Client: An arginine juts from a helix on this target, flanked by small glycines and alanines. How does the binder meet it?

The target is ribosomal RNA large subunit methyltransferase H from Clostridia: MRLRIVCVGKIREKWLSEGIAEYRKRLSRYCETEIVEVPDSPDSLPDKQIAGREGAAILSRVKSSSVVWLMDLSGETMDSAGFSRELMKGFENGGSEITIVIGGSNGFSDEVIDRADRRIRFSDMTFTHPMSRLILLEQCFRAFKIARGETYHK

The starting minibinder has 88 residues: GLYSFDLTEEQIKALFPIFKEKAKEKGIELDEEKVLKKMRKNYISILIEKNEYFFLFKIGEDLFFEIFVKEENGKLIPSFVDIDDYDQ

Computed backbone of the complex, before any changes:
Amino acid sequence: MRLRIVCVGKIREKWLSEGIAEYRKRLSRYCETEIVEVPDSPDSLPDKQIAGREGAAILSRVKSSSVVWLMDLSGETMDSAGFSRELMKGFENGGSEITIVIGGSNGFSDEVIDRADRRIRFSDMTFTHPMSRLILLEQCFRAFKIARGETYHK
Amino acid sequence: GLYSFDLTEEQIKALFPIFKEKAKEKGIELDEEKVLKKMRKNYISILIEKNEYFFLFKIGEDLFFEIFVKEENGKLIPSFVDIDDYDQ
């Protein structure tokens, strides 16, 4: 089982990079986890150019056969038990790889949206894109704990 | 990926000198035959606006050529050109 997380931009804060590394370590017991960072864009570019450039970079790092989920504010919501079921189904059905994409501040180009198999929203509350990376890893870890019936704080 | 704009051989050959000049500015050595082969085979196009496209060419594992162009009567007019190493 392989979880690929394709993210726009780099993590600059040490505490956040350390937290991400910790949850990657915890996840390694359940699946291979790969984080792929693609370049963000200069703020001086027009918004459509930023979204297009980042979209191309995302698509260049997505395997043609992979199941692709977007973390997107227009996406479907689910609780932790629902996310666990859908994540496990995704591994069972799709050659055991799921790619989850976290975009930049300008959202996704139409081409990325068209490529996606699902669009998922964390919650009605929003998070910064760097924090979303950490939160996604924690939610994936929780999903494995739920699927295996293992204890994890509520 | 969705690539809605198919580049002709003539268009790819017209873009190559632009990237060769950018590579020279960055001190990057290019094998012309290998690079042209990759440019024909591995690119993503994004429609930005009417007749404006972004192309991303995968040249190596982490080496990419990128360009914004406007298309006018088959001619590609560049406005932004870069070479990115995603590992750096």
């Amino acid at each position: 089982m392989r979880l690929r997380i394709v993210c726009v931009g780099k993590i600059r804060e040490k505490w956040l990079s350390e937290g991400i590394a910790e949850y990657r370590k915890r996840l390694s017991r359940y699946c291979e986890t790969e984080i792929v960072e693609v370049p963000d864009s200069p703020d001086s570019l027009p918004d459509k150019q930023i979204a297009g450039r980042e979209g191309a970079a995302i698509l260049s790092r997505v395997k043609s056969s992979s199941v692709v989920w977007l973390m997107d504010l227009s996406g479907e919501t689910m609780d932790s038990a629902g996310f666990s079921r859908e994540l496990m189904k995704g591994f069972e059905n799709g050659g055991s790889e799921i790619t989850i994409v976290i975009g930049g501040s300008n959202g996704f180009s139409d081409e990325v949206i068209d490529r996606a198999d699902r669009r998922i929203r964390f919650s009605d509350m929003t998070f910064t894109h760097p924090m979303s990376r950490l939160i996604l890893l924690e939610q994936c870890f929780r999903a494995f704990k739920i699927a295996r019936g293992e204890t994890y704080h509520k | 990926g969705l690539y809605s704009f198919d580049l002709t051989e003539e268009q790819i050959k017209a873009l190559f000198p632009i990237f060769k000049e950018k590579a020279k500015e960055k001190g990057i050595e290019l094998d012309e035959e290998k690079v042209l082969k990759k440019m024909r085979k591995n690119y993503i196009s994004i429609l930005i606006e009417k007749n404006e496209y972004f192309f991303l060419f995968k040249i190596g594992e982490d080496l990419f050529f990128e360009i914004f162009v406007k298309e006018e009567n088959g001619k590609l007019i560049p406005s932004f050109v870069d070479i990115d190493d995603y590992d750096q």

Consultant: That arginine is R53, and binder E66 and D84 both form salt bridges with it. The binder lays a sheet across the helix, with its I44, I46, F54 and L56 gathered around target A56. All the structures here are computed, so every effect on binding is a prediction rather than a measurement.

Client: Take L2R+F54Q. Binder L2 grazes target D114, while F54 rests against target R53 and A56. What happens?

Consultant: This mutant is predicted to bind far worse, with no reliable placement on the target. Glutamine probably covers the small alanine and the arginine's stem poorly, though the two substitutions aren't separated.

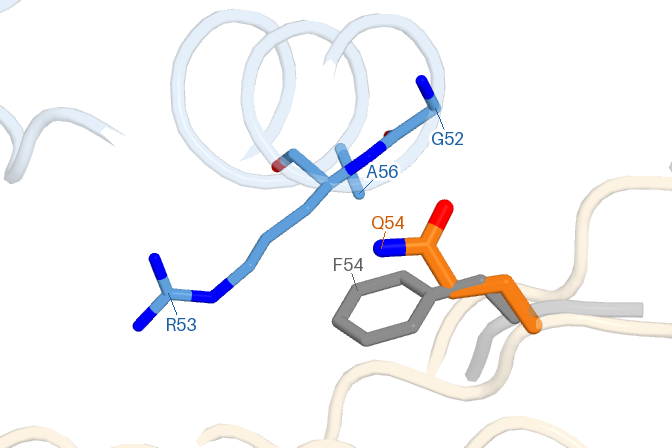
Binder F54Q beside target G52, R53 and A56, with the old side chain gray, the new one orange and target residues blue. The close-ups each come from a single predicted structure, whose polar contacts are dashed; a bond that most other predictions lack is treated as absent in the text.

Client: And L56F+E66Q? Binder L56 touches target A56, and E66 pairs with target R53.

Consultant: The modelled interface deteriorates sharply, and no dependable arrangement emerges. A bulkier ring may crowd the helix, while neutral glutamine cannot keep the salt bridge. Either could be responsible.

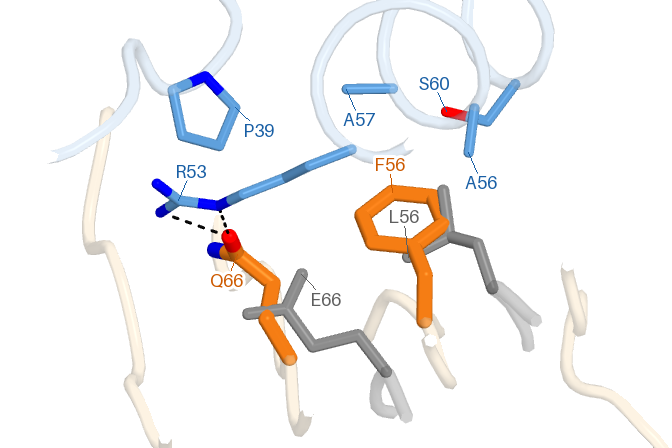
Binder L56F+E66Q near target R53, A56 and S60.

Client: F54K+F68Q replaces two binder rings, one against target R53 and A56, the other against target Q49. How does it fare?

Consultant: It comes out far behind in the prediction, leaving its contacts uncertain. Plausibly the sheet loses too much nonpolar surface, and lysine also brings a positive charge toward target R53.

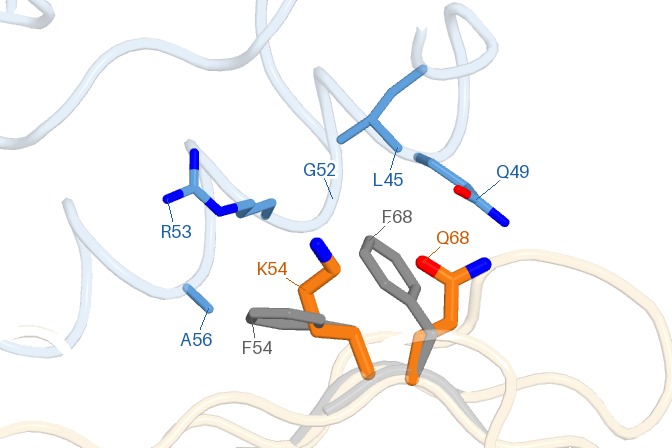
Binder F54K+F68Q, laid onto the earlier pose, with target Q49, R53 and A56.

Client: What about G1I+F68Q? Binder G1 has no lasting contact, and F68 lies against target Q49.

Consultant: That is predicted to weaken binding greatly, again without a settled position. Since G1 contributes no steady contact, losing the F68 ring is the likelier cause.

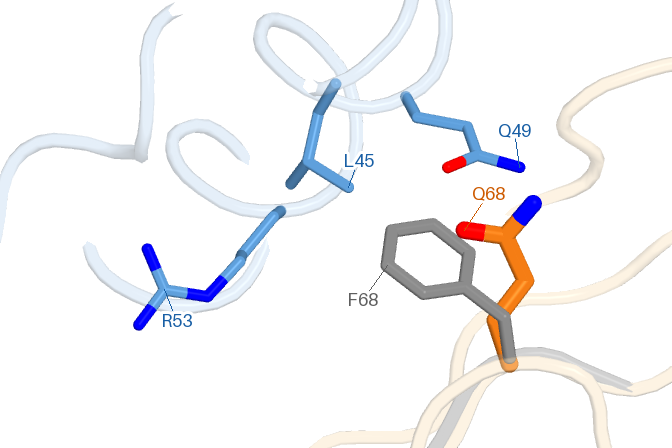
Binder F68Q, overlaid on the earlier pose, with target L45, Q49 and R53.

Client: In S4H+D84V, binder S4 is a loop residue with no regular partner, and D84, on the fourth strand, bridges to target R53. What follows?

Consultant: The modelled interface improves greatly, and this mutant becomes the baseline. H4 lies against target E111 and hydrogen-bonds to it, while V84 only brushes target P39 and R53. Target R61 gains packing from binder F64 and a backbone hydrogen bond from binder E61, although the like-charged binder K58 also comes close. Perhaps binder E66 is acid enough for R53, but neither substitution can take sole credit.

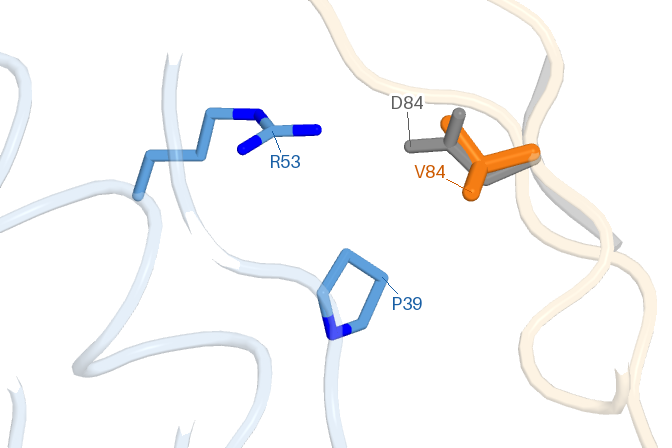
Binder D84V next to target P39 and R53.

Client: From that baseline, what does F80S+Y86L do? Binder F80 skims target L45, and Y86 covers target V38, P39 and A57.

Consultant: It is computed to be strongly unfavorable. S80 has no steady contact, L86 reaches only target P39, and target R61 loses its bonds to binder E61 and D62. The broad tyrosine may anchor this side of the interface in a way leucine cannot.

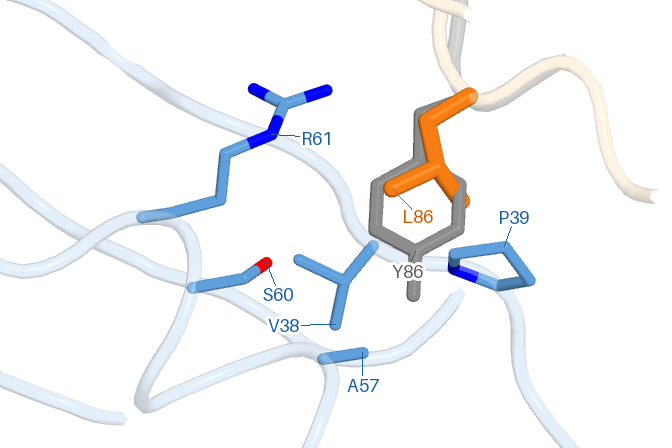
Binder Y86L among target V38, P39, A57 and R61.

Client: How about E52D+F80Y? Binder E52 hydrogen-bonds to target Q49, and F80 just reaches target L45.

Consultant: Predicted binding is about the same, so the baseline stays. The shorter D52 loses the hydrogen bond, Y80 settles against target L45, and binder E49 gains a salt bridge with target K48. These changes may cancel, or each may matter little.

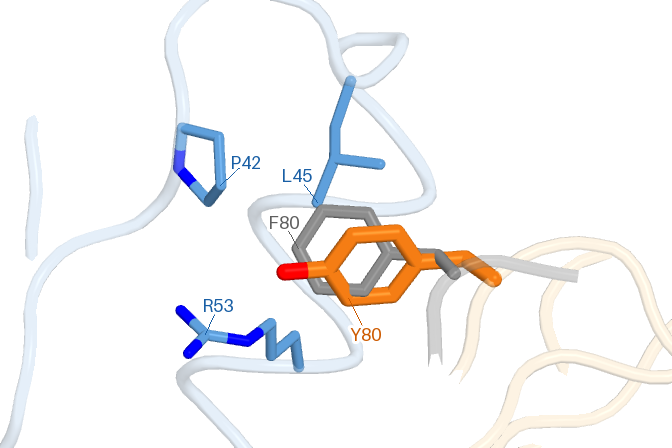
Binder F80Y with target P42, L45 and R53.

Client: F54W+Y86H swaps the binder ring over target R53 and A56, and the one over target V38, P39 and A57. What is the result?

Consultant: The prediction puts it far behind, with no trustworthy docking. Tryptophan may be too large against the helix, or histidine too small and polar for the proline patch. Simply keeping rings at both positions seems insufficient.

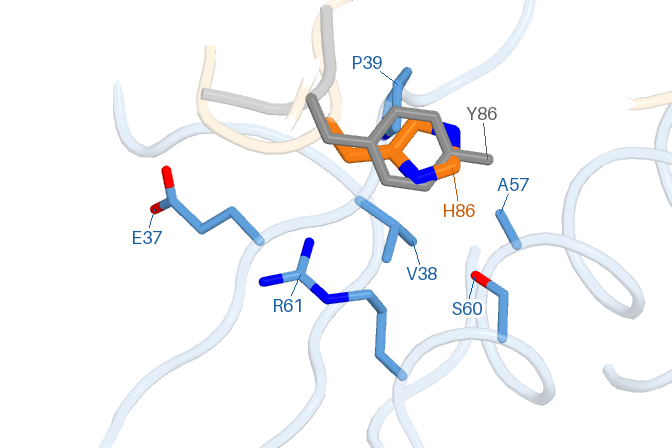
Binder Y86H facing target V38, P39 and A57.

Client: And L47I+I48K, on the first strand? Binder L47 hydrogen-bonds through its backbone to target E111, and I48 leans on target K48 and Q49.

Consultant: Binding is predicted to weaken severely, and the binder's placement becomes unclear. The new lysine could be repelled by target K48, while a branch close to the backbone at binder position 47 might disturb the strand.

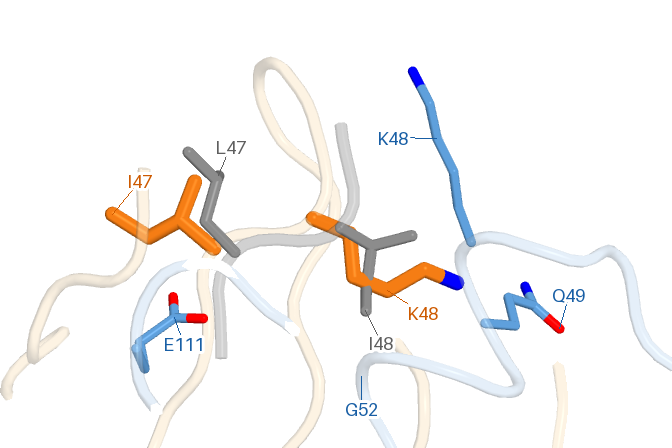
Binder L47I+I48K, superimposed on the earlier pose, with target K48, Q49 and E111.

Client: L2Y+F80G changes two binder residues with glancing contacts, L2 now at target E111 and F80 at target L45. How does it compare?

Consultant: It comes out ahead in the prediction and becomes the baseline, carrying S4H+D84V along. Y2 rests against target E111, G80 has no stable contact, and binder Q88 loses a backbone hydrogen bond to target K10. The added packing could help, as could removing a bulky ring that does little; the contacts don't settle which.

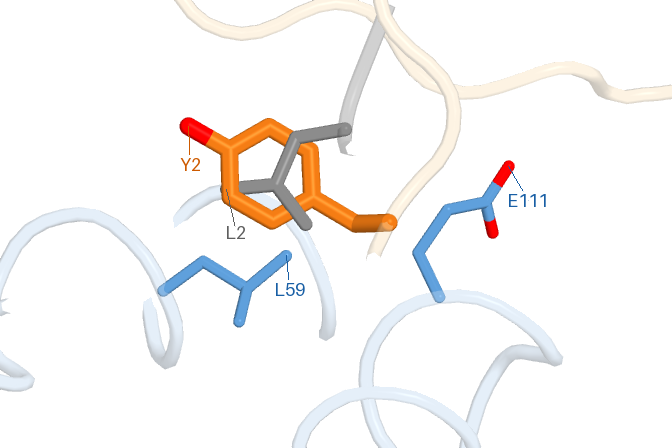
Binder L2Y alongside target L59 and E111.

Client: Then what of Y2I+I48V? Binder Y2 meets target E111, and I48 meets target K48 and Q49.

Consultant: The prediction is essentially level, and neither substitution is kept. I2 shifts to target D110, while V48 retains both partners. A smaller nonpolar side chain apparently serves at binder position 48.

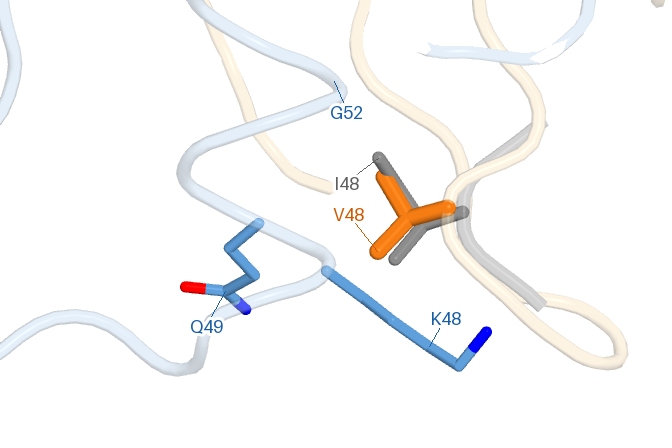
Binder I48V by target K48, Q49 and G52.

Client: G1R+Y2R puts arginines at the binder's tip, where G1 has no fixed partner and Y2 touches target E111. What does that do?

Consultant: Computed binding hardly changes, leaving the baseline in place. R1 finds no steady partner, and R2 only grazes target D114. This suggests the tyrosine's contact is dispensable.

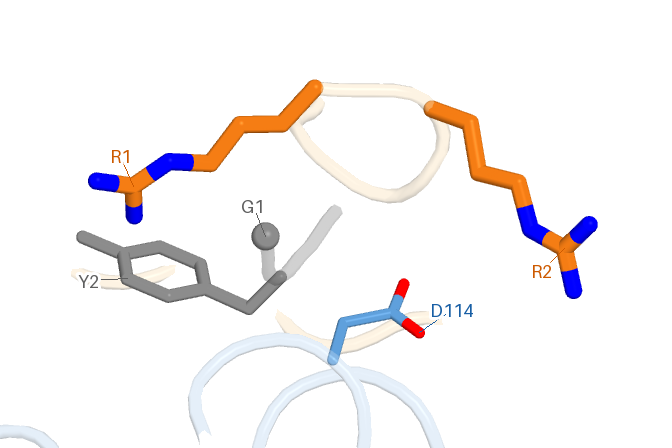
Binder G1R+Y2R near target D114, with the old binder laid onto the new pose.

Client: Consider E52Q+F68R. Both binder residues meet target Q49, E52 through a hydrogen bond and F68 through packing.

Consultant: This mutant is predicted to bind much worse and has no convincing bound arrangement. Losing the E52 hydrogen bond is tolerated in E52D+F80Y, so suspicion falls on F68R, which removes the ring and adds positive charge near target R53.

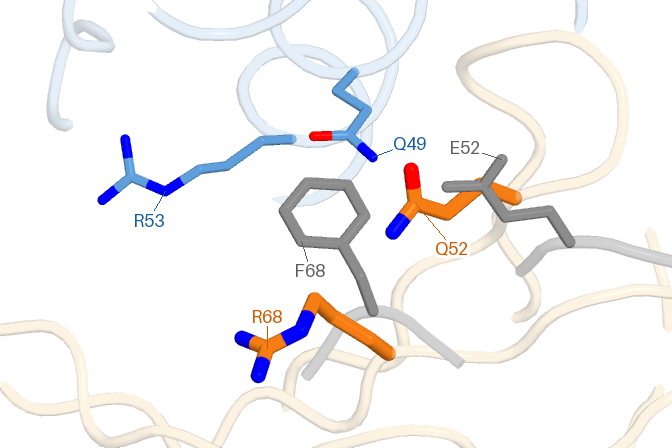
Binder E52Q+F68R, placed on the earlier pose, with target Q49 and R53.

Client: What about E61T+F64V? Binder E61 makes a backbone hydrogen bond to target R61, and F64 lies across target S60 and R61.

Consultant: The modelled interface deteriorates. Neither new residue holds a contact, although binder L56 and K58 now engage target S60, and binder E49 leans on target K48. Valine is probably too short to replace the ring, but the loop substitution may contribute too.

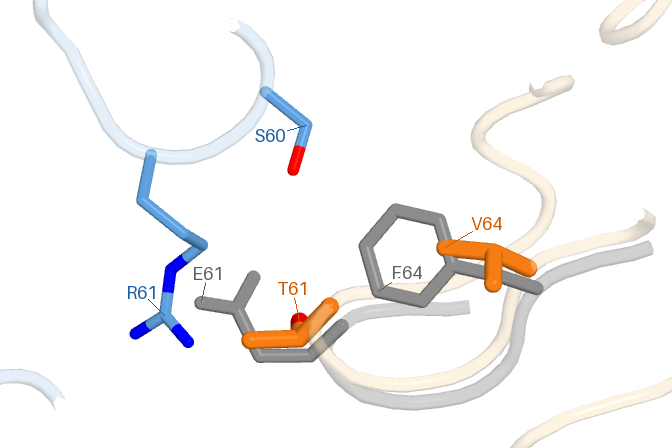
Binder E61T+F64V opposite target S60 and R61.

Client: And S45Y+F54Q? Binder S45 lightly touches target E111, and F54 covers target R53 and A56.

Consultant: The pair is computed to be highly unfavorable, with no position firm enough to read contacts from. F54Q fares similarly alongside L2R, which points toward the lost phenylalanine without clearing S45Y.

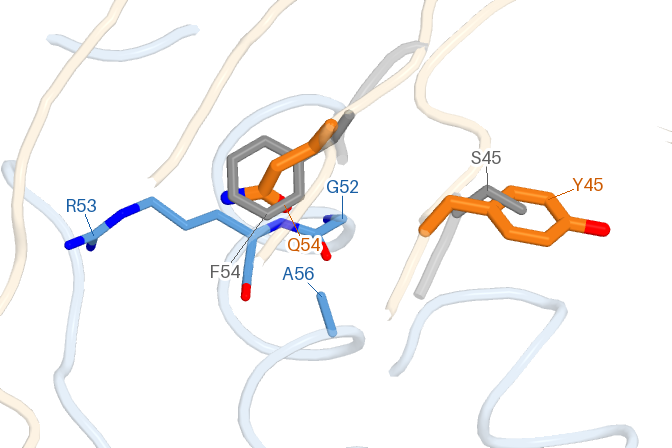
Binder S45Y+F54Q, set onto the earlier pose, with target G52, R53 and A56.

Client: How does E49D+F54L go? Binder E49 brushes target K48, and F54 again sits on target R53 and A56.

Consultant: It is predicted to bind worse. D49 forms a salt bridge with target K48, and binder L54 and F68 both touch target R53, but L54 misses target A56. Leucine seems to preserve part of the ring's nonpolar role, perhaps explaining a milder setback than in the other F54 mutants.

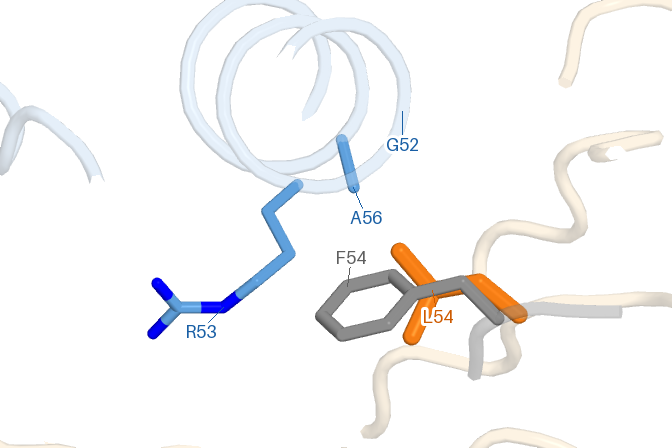
Binder F54L against target G52, R53 and A56.

Client: Which design is best overall?

Consultant: The one carrying L2Y+S4H+F80G+D84V, which is predicted to bind far better than the start and has a confidently modelled interface.

Its sequence is: GYYHFDLTEEQIKALFPIFKEKAKEKGIELDEEKVLKKMRKNYISILIEKNEYFFLFKIGEDLFFEIFVKEENGKLIPSGVDIVDYDQ

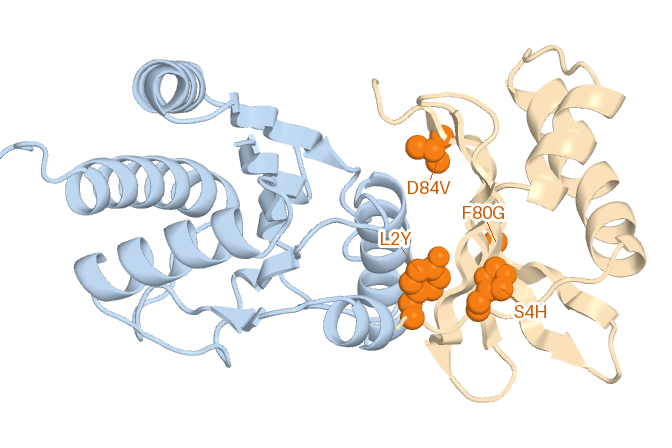
The whole final complex, with the target pale blue, the binder pale orange and side chains that differ from the start as orange spheres.

Client: So what does this target want from a binder?

Consultant: The predictions favor a nonpolar sheet fitted closely over the helix. Binder I44, I46 and L56 supply aliphatic side chains around target A56, though the first two are never varied. Phenylalanine is favored at binder position 54 over target R53 and A56, at 68 against target Q49, and at 64 against target S60 and R61. Tyrosine at binder position 86 covers target V38, P39 and A57.

Polar contacts surround that core. Binder E66 and D62 offer acids to target R53 and R61, and the backbone of binder L47 bonds to target E111. Binder position 48 accepts isoleucine or valine, and positions 2, 52 and 80 allow some variety. Histidine at binder position 4 with valine at 84 is favored as a pair, although the histidine's contact with target E111 is not evident in the final model.

The predictions argue against making the central rings polar, enlarging the side chains over target A56, or placing positive charges opposite target K48 and R53. Because the substitutions all come in pairs, each preference at a single position remains an inference.